Nanobody design against a Flavihumibacter LytTR domain

A surface crowded with arginines poses a chemical problem: a binder has to accommodate their positive charge while finding something firm to rest against. At this site, on a LytTR family DNA-binding domain-containing protein from Flavihumibacter, the arginines lay among strands and loops that also carried aromatic and aliphatic side chains. All structures and effects on binding described here were computed, and none was tested by experiment.

Target sequence: MKTNYVLFKEKSTQHRISLEAILYVRSNGRHTRMYVGQSMYNISHSIQALLEQPEFANLVQIHRSFAVNICQVTAINRHELFIENLRLPIGRNFSQNVLEAFNNTT

Starting nanobody, numbered sequentially along the chain: QVQLVESGGGLVQAGGSLRLSCAASGFTDNDYDPYWYRQAPGKEREWVAAIESGDGSTEYADSVKGRFTISRDNAKNTVYLQMNSLKPEDTAVYYCYVVGEGQYWGQGTQVTVSA

Backbone model:
Amino acid sequence: MKTNYVLFKEKSTQHRISLEAILYVRSNGRHTRMYVGQSMYNISHSIQALLEQPEFANLVQIHRSFAVNICQVTAINRHELFIENLRLPIGRNFSQNVLEAFNNTT
Amino acid sequence: QVQLVESGGGLVQAGGSLRLSCAASGFTDNDYDPYWYRQAPGKEREWVAAIESGDGSTEYADSVKGRFTISRDNAKNTVYLQMNSLKPEDTAVYYCYVVGEGQYWGQGTQVTVSA
């Protein structure tokens, strides 16, 4: 099995991050945080800037303040998606794209 | 340690009003997005309302739109749900849920609307 990793620098420390272990990204306008397994990393990029990087192609914006790894999503309805027990909101303007991304993931 | 404590539930007649409160504590920088959910007996927990921490915009489930109002007092770290024109179908345990430095649920508060 080929394991896909990305090297990610947080301040002065470089981290090796498993792409499949990324759960979600949240921004509050002051900081952007990436949640990977049980770890959290501060990101110097906005969600939009992060999603423009090709190594993060599995991340889908679901809300103005959230992006998710679509491969980790286990269920979806009109207002929310699930990563197992975790519930994250789907913004009204993102619903169609999120549904399409979820349905196209195998 | 993060804690969410709901209050304000109770028994009310149809057409009445209640205001639920969710007191939040233990967040490092008060950076969280609050939501209200509810769960009727024998049904799955469903989303009711949300307020965004950034610009304060609100969203509601279609079943409560126009009757319920979510609000937030950042100075008190408290989230409210004003419920007006209550119907028997609104009977449920109401839960506060937040996403920020993790995901947390409150213990729930019972709302019972009698015909």
């Amino acid at each position: 099995m080929k394991t896909n990793y990305v090297l990610f620098k947080e301040k002065s420390t470089q981290h090796r991050i498993s792409l499949e272990a990324i759960l979600y990204v949240r921004s509050n306008g002051r900081h952007t945080r990436m949640y990977v397994g049980q770890s959290m990393y501060n990101i110097s990029h906005s969600i939009q800037a992060l999603l423009e990087q090709p190594e993060f192609a599995n991340l889908v914006q679901i809300h103005r303040s959230f992006a998710v790894n679509i491969c980790q999503v286990t269920a979806i309805n009109r207002h929310e998606l699930f990563i197992e027990n975790l519930r994250l909101p789907i913004g009204r303007n993102f619903s169609q794209n999120v549904l399409e991304a979820f349905n196209n993931t195998t | 340690q993060v804690q969410l404590v709901e209050s304000g539930g109770g028994l009310v007649q149809a057409g009445g009003s209640l205001r639920l409160s969710c007191a939040a504590s233990g967040f490092t920088d008060n950076d969280y997005d609050p939501y209200w959910y509810r769960q009727a007996p024998g049904k799955e927990r469903e989303w009711v309302a949300a307020i965004e921490s950034g610009d304060g915009s609100t969203e509601y489930a279609d079943s409560v739109k126009g009757r319920f109002t979510i609000s937030r007092d950042n100075a008190k770290n408290t989230v409210y749900l004003q419920m007006n024109s209550l119907k028997p179908e609104d009977t449920a345990v109401y839960y506060c849920y937040v996403v920020g430095e993790g995901q947390y649920w409150g213990q729930g508060t019972q709302v019972t609307v009698s015909a």

In the starting model, the binder's Asp31 and Asp33 paired with the target's Arg26, Glu52 and Asp55 with Arg64, Asp62 with Arg78, and Glu101 with Arg33. Each step changed residues in the binder and was compared with the working design, the best one up to that point.

The first step, Asp31 to Met with Gly100 to Leu, was predicted to reduce affinity. In CDR1, Asp31 had combined its salt bridge with a hydrogen bond to the target's Asn28, while the backbone of Gly100 in CDR3 had bonded to the target's Tyr35. The variant could not be placed reliably, so its contacts offered no explanation, and both changes were dropped.

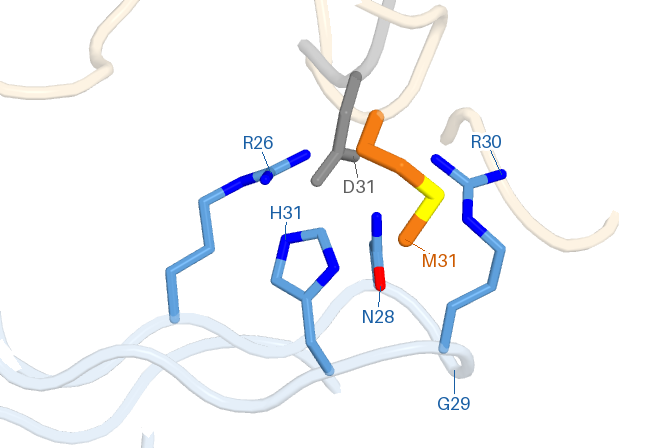
Asp31 to Met, overlaid on the earlier pose near Arg26 and Asn28, with the old side chain gray, the new one orange and target residues blue. Only one of the repeated predictions is pictured each time, with dashes for its possible hydrogen bonds; the description keeps to bonds found in a majority of the models.

When Asp31 to Phe and Ser57 to Thr were applied, predicted binding stayed flat. Phe31 gave up the salt bridge but lay against the target's Arg26, Ser27, Asn28, His31 and Arg33. In CDR2, Thr57 formed a hydrogen bond to the target's Arg64, which serine had only grazed. These contacts may have offset the lost charge pair, but neither change was kept.

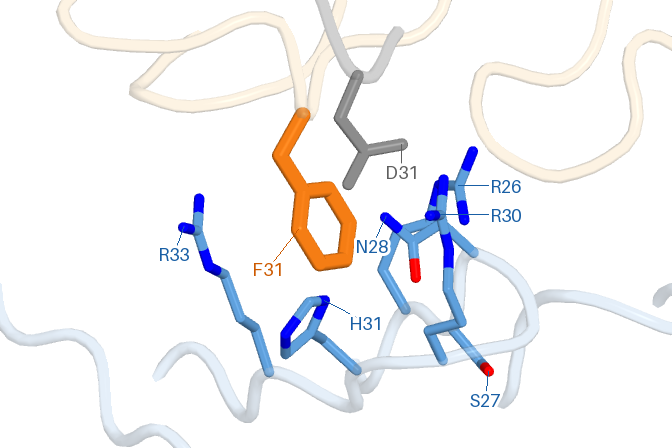
Asp31 to Phe beside the target's Arg26, Asn28, His31 and Arg33.

With Ser53 to Lys and Gly100 to Arg, the binder underperformed the working design in the predictions. Ser53 had sat at the edge of the target's Arg26, and Gly100 against its Tyr35. No dependable pose emerged. Repulsion between the added positive charges and the target's arginines was a plausible cause, and the starting sequence stayed in place.

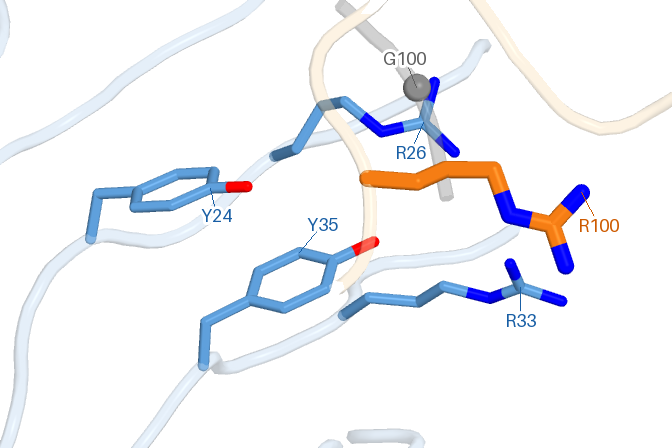
Gly100 to Arg near the target's Tyr24, Arg26, Arg33 and Tyr35.

The variant with Glu52 to Tyr and Ser53 to Ala appeared, in the model, to bind far more strongly. Glu52 had paired with the target's Arg64 and bonded to Ser65. Tyr52 instead hydrogen-bonded to His63 and rested against His63 and Pro89, while the binder's Glu59 took up a salt bridge with Arg64. The design thus seemed to gain an aromatic contact without giving up a charge pair. Ala53, like serine, only brushed the target's Arg26. Both changes entered the working design.

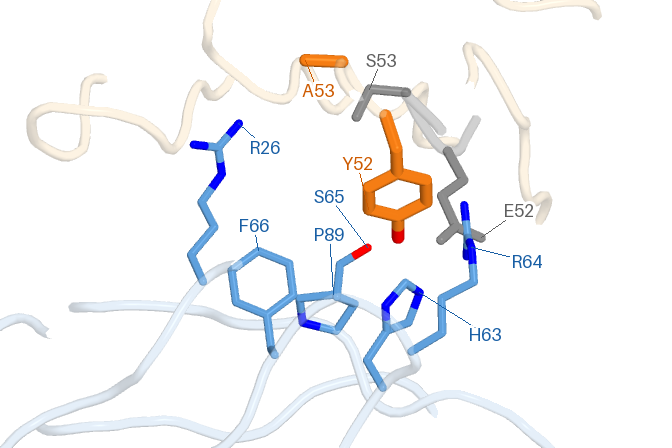
Glu52 to Tyr and Ser53 to Ala, with the target's Arg26, His63, Arg64 and Pro89.

Gly54 to Glu together with Gly100 to Tyr was predicted to reduce affinity sharply. Glu54, where glycine had hardly reached the target, met Asn28 and Gly29 and bonded to Ser65. Tyr100 lost the backbone bond to the target's Tyr35 and only skimmed Arg33, and the bridge from Glu59 to the target's Arg64 broke. Either glycine may have supplied space or flexibility that its loop needed, and both were retained.

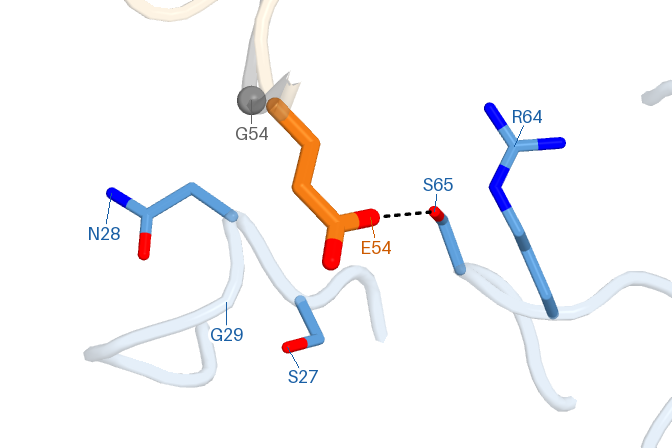
Gly54 to Glu beside the target's Asn28, Gly29, Arg64 and Ser65.

On changing Tyr97 to Lys and Gln103 to Met in CDR3, computed binding fell steeply. Tyr97 had lain along the target's Arg87 and bonded to its backbone, whereas Lys97 found no stable partner. The binder shifted, and Met103 met the target's Glu80, Arg87 and Pro89 in place of Leu86. The framework's Tyr37 lost its hold on Glu80 and Arg87. This suggested that the tyrosines around Arg87 helped fix the pose, and the pair of changes was discarded.

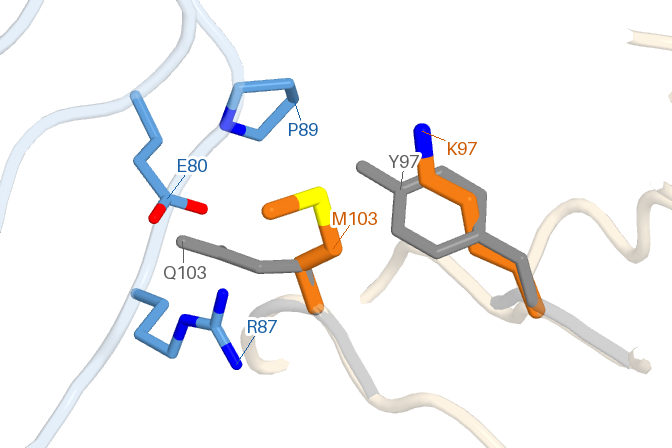
Tyr97 to Lys and Gln103 to Met near the target's Glu80, Arg87 and Pro89, with the old binder overlaid on the new pose.

Asp55 to Ser, assessed alone, underperformed the working design in the model. The salt bridge with the target's Arg64 gave way to faint contact with Asn28 and Arg64, and the framework's Trp47 came off the target's His79. A neutral hydroxyl apparently could not stand in for a carboxylate beside this arginine, so Asp55 stayed.

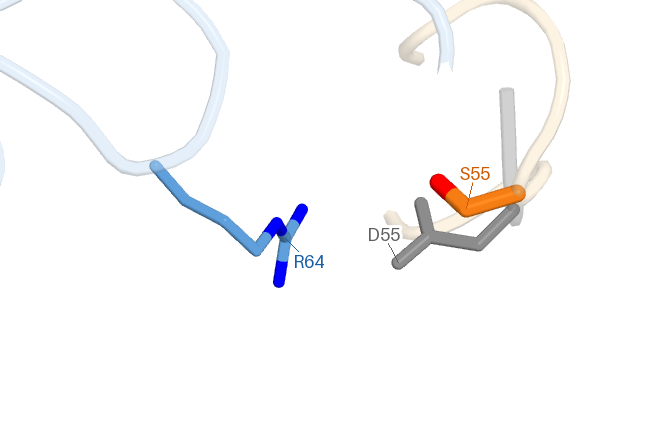
Asp55 to Ser beside the target's Arg64.

The variant carrying Tyr52 to Glu and Glu101 to Asp was expected to bind much less strongly. Glu52 recovered its links to the target's Arg64 and Ser65, but the tyrosine's contacts and the Glu59 bridge were lost. The shorter Asp101 no longer paired with the target's Arg33. Since Ala53 was still present, the result pointed toward Tyr52 as the source of the earlier gain, although Asp101 clouded the comparison. Neither change was adopted.

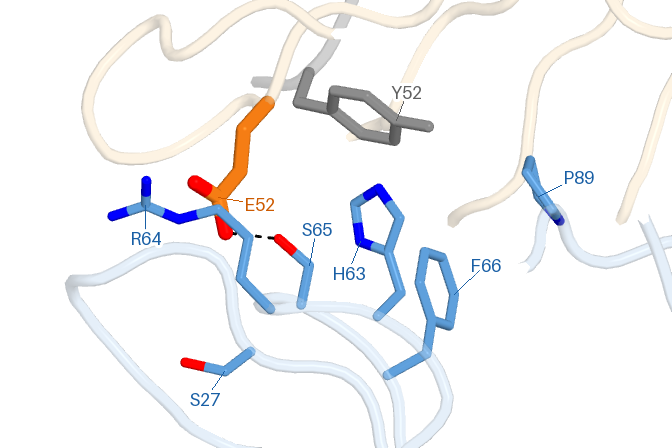
Tyr52 to Glu among the target's His63, Arg64, Ser65 and Pro89.

Tyr52 to His with Gly100 to Ala was predicted to lower affinity greatly. His52 left the target's His63 and Pro89 for Ser27, Asn28 and Ser65, and Glu59 again parted from Arg64. Ala100 kept the backbone bond to the target's Tyr35 and added one to Tyr24. The smaller, more polar ring may have been a poor substitute for tyrosine, though the alanine could also have contributed. The working design stood.

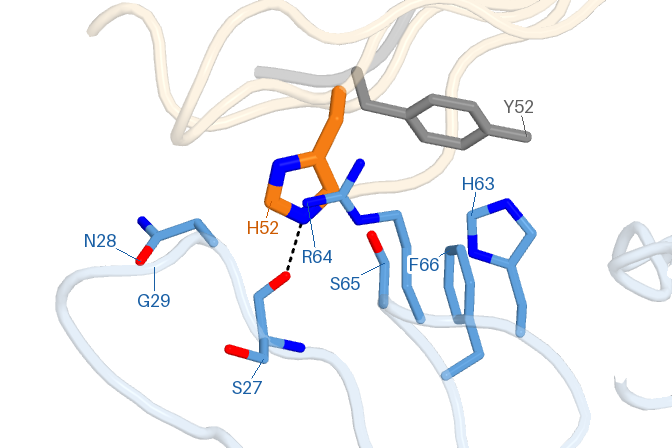
Tyr52 to His near the target's Ser27, Asn28, His63 and Ser65.

When Val99 to Ile was applied in CDR3, predicted binding rose. Valine had touched the target's Phe66 and Leu88, while isoleucine lay against Tyr24 and Phe66. The binder's Gln103 also reached Tyr24, and its Asp29 gained a salt bridge with the target's Arg33. The extra carbon seemed to fit this hydrophobic patch well in this version of the loop, and Ile99 was carried forward.

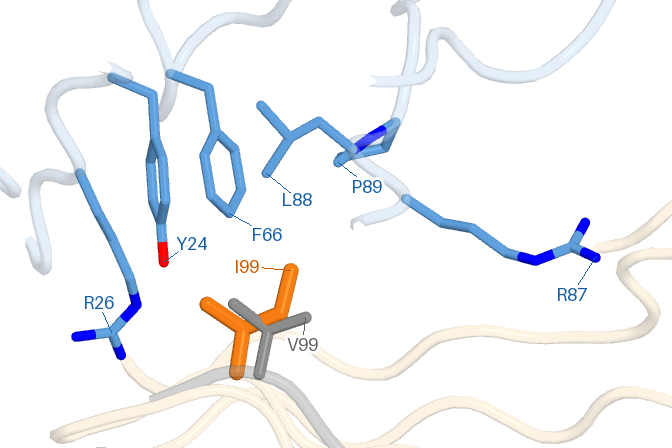
Val99 to Ile beside the target's Tyr24, Phe66 and Leu88.

With Tyr35 to Val and Ile99 to Asp, the modelled binder fell far short of the working design. The binder's Tyr35, in CDR1, had covered the target's Pro89, but valine made no lasting contact. Asp99 bonded to the target's Tyr24 and left Phe66, and Tyr97 lost its grip on Arg87. Removing a ring and putting a charge into a greasy patch were both likely costs, and neither change was kept.

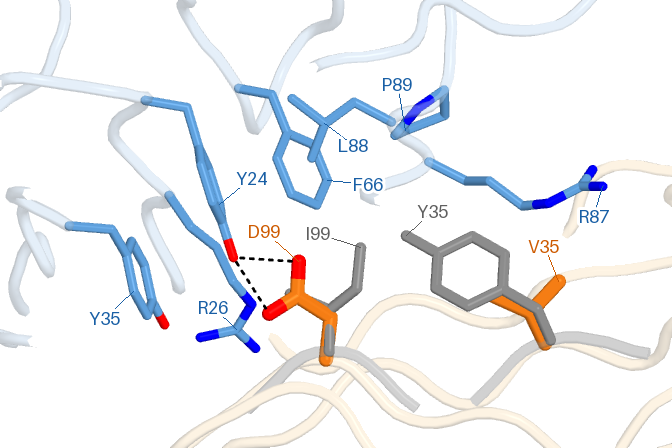
Tyr35 to Val and Ile99 to Asp, with the target's Tyr24, Phe66, Arg87 and Pro89.

The variant with Glu101 to Gly and Gly102 to Gln was computed to bind about as strongly as the working design. By now Glu101 only skirted the target's Arg33, Tyr35 and Met40, and Gly101 likewise made little contact. Gln102 brushed the target's Leu86, where glycine had had no regular partner. Ile99 moved from Phe66 to Leu86 and Leu88, and Gly100 lost its bond to the target's Tyr35. The working design was left unchanged.

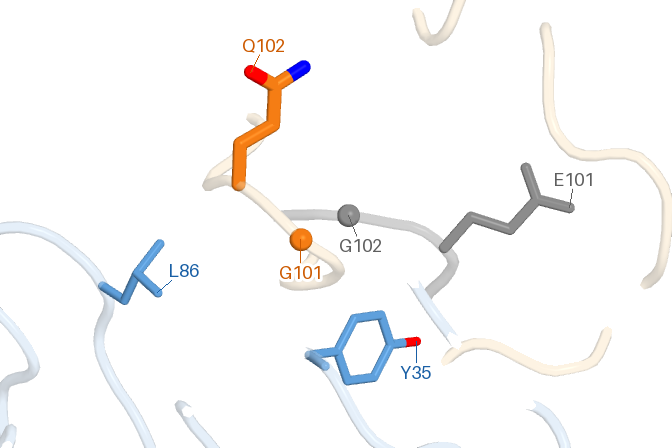
Glu101 to Gly and Gly102 to Gln near the target's Tyr35 and Leu86, with the old binder overlaid on the new pose.

Glu101 to Gly by itself was predicted to reduce affinity. Little direct contact was lost, but Gly100 again gave up its backbone bond, and Gln103 came away from the target's Tyr24. Glu101, which was retained, may have steadied the loop or offered a loose attraction to the target's Arg33. The contrast with the previous step implied that Gln102 had compensated for its removal.

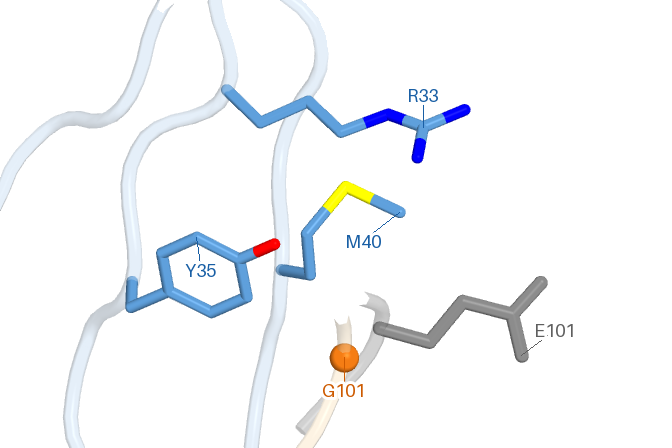
Glu101 to Gly near the target's Arg33, Tyr35 and Met40.

After Tyr32 to Leu and Tyr52 to Ile, expected binding dropped a long way. Either residue at position 32 in CDR1 only grazed the target's Arg26. Ile52 still touched the target's His63 but could not hydrogen-bond to it and missed Pro89, and the Glu59 bridge to Arg64 vanished once more. Hydrophobic bulk alone seemed insufficient at position 52, though Leu32 might have shared the blame. Both tyrosines stayed.

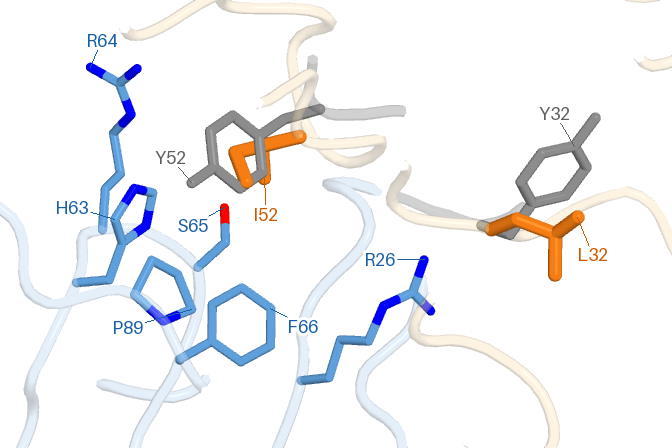
Tyr32 to Leu and Tyr52 to Ile, with the target's Arg26, His63, Arg64 and Pro89.

Assessed together, Asp55 to Ile and Ile99 to Leu left the binder far behind in the predictions. Ile55 could not pair with the target's Arg64, and Ser57 and Glu59 lost their links to it as well. Leu99 kept the target's Phe66 but not Tyr24, and Asp29 separated from Arg33. The result agreed with the earlier cost of removing Asp55, while leucine's share remained unknown. Both changes were set aside.

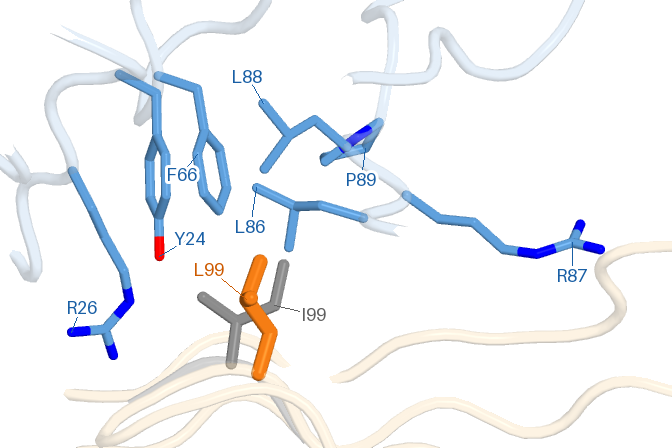
Ile99 to Leu beside the target's Tyr24, Phe66 and Leu88.

The variant with Ile99 to Val and Gly102 to Gln appeared, by computation, to bind more strongly. Val99 settled against the target's Leu86 and Leu88 instead of Tyr24 and Phe66, and Gln102 lightly touched Leu86. The backbone bond from Gly100 switched from the target's Tyr35 to Tyr24, and Asp31 gained contact with Arg33. Because valine had earlier trailed isoleucine, Gln102 probably helped, perhaps by reshaping the loop, since its own contact was too slight to explain the gain. Both changes were kept.

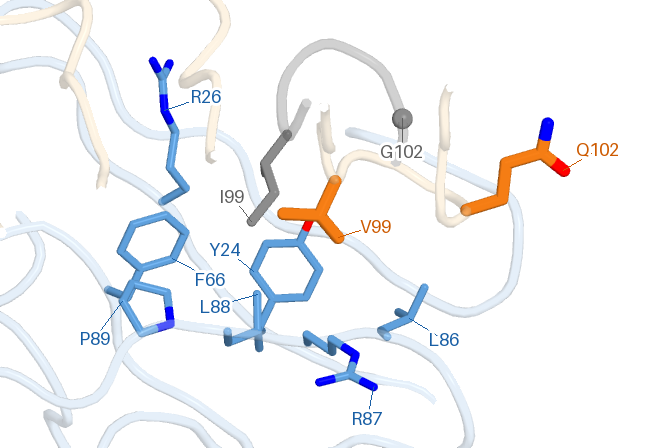
Ile99 to Val and Gly102 to Gln, with the target's Tyr24, Phe66, Leu86 and Leu88.

This was the best design overall, with a confidently modelled interface and predicted binding far better than at the start. It differed from the starting nanobody by Glu52 to Tyr, Ser53 to Ala and Gly102 to Gln.

Final sequence: QVQLVESGGGLVQAGGSLRLSCAASGFTDNDYDPYWYRQAPGKEREWVAAIYAGDGSTEYADSVKGRFTISRDNAKNTVYLQMNSLKPEDTAVYYCYVVGEQQYWGQGTQVTVSA

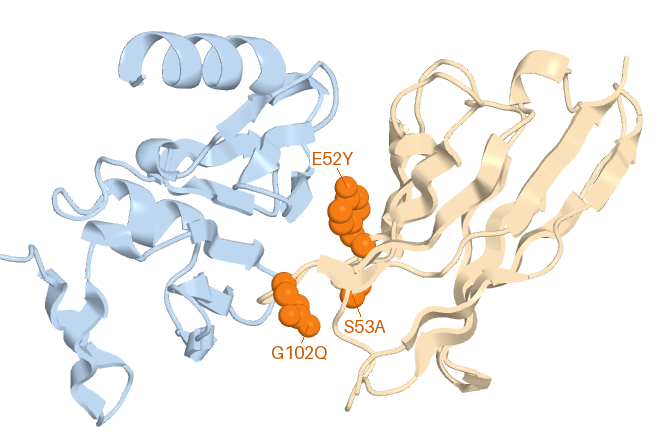
The final complex, with the target pale blue, the binder pale orange and the side chains that differ from the start as orange spheres.

Overall, the predictions favored acidic side chains facing the target's arginines, alongside aromatic contacts. The binder's Asp55 and Glu59 held Arg64, Asp31 and Asp33 held Arg26, and Asp62 reached Arg78 and Arg92. Position 31 also tolerated phenylalanine, at least alongside Thr57. Position 52 did best with tyrosine, offering both a ring and a hydrogen bond to the target's His63. The binder's Tyr35 covered Pro89, and its Tyr37, Tyr97 and Trp105 gathered around Arg87. In CDR3, the models preferred valine or isoleucine at 99 against the hydrophobic strands, with Glu101 and Gln102 nearby.

The predictions argued most directly against removing Asp55 or replacing Glu101 with glycine on its own. With less certainty, because these changes came in pairs, they also disfavored added positive charge, a charge at position 99, the loss of Tyr35, Tyr52 or Tyr97, and any of the side chains tried in place of Gly100.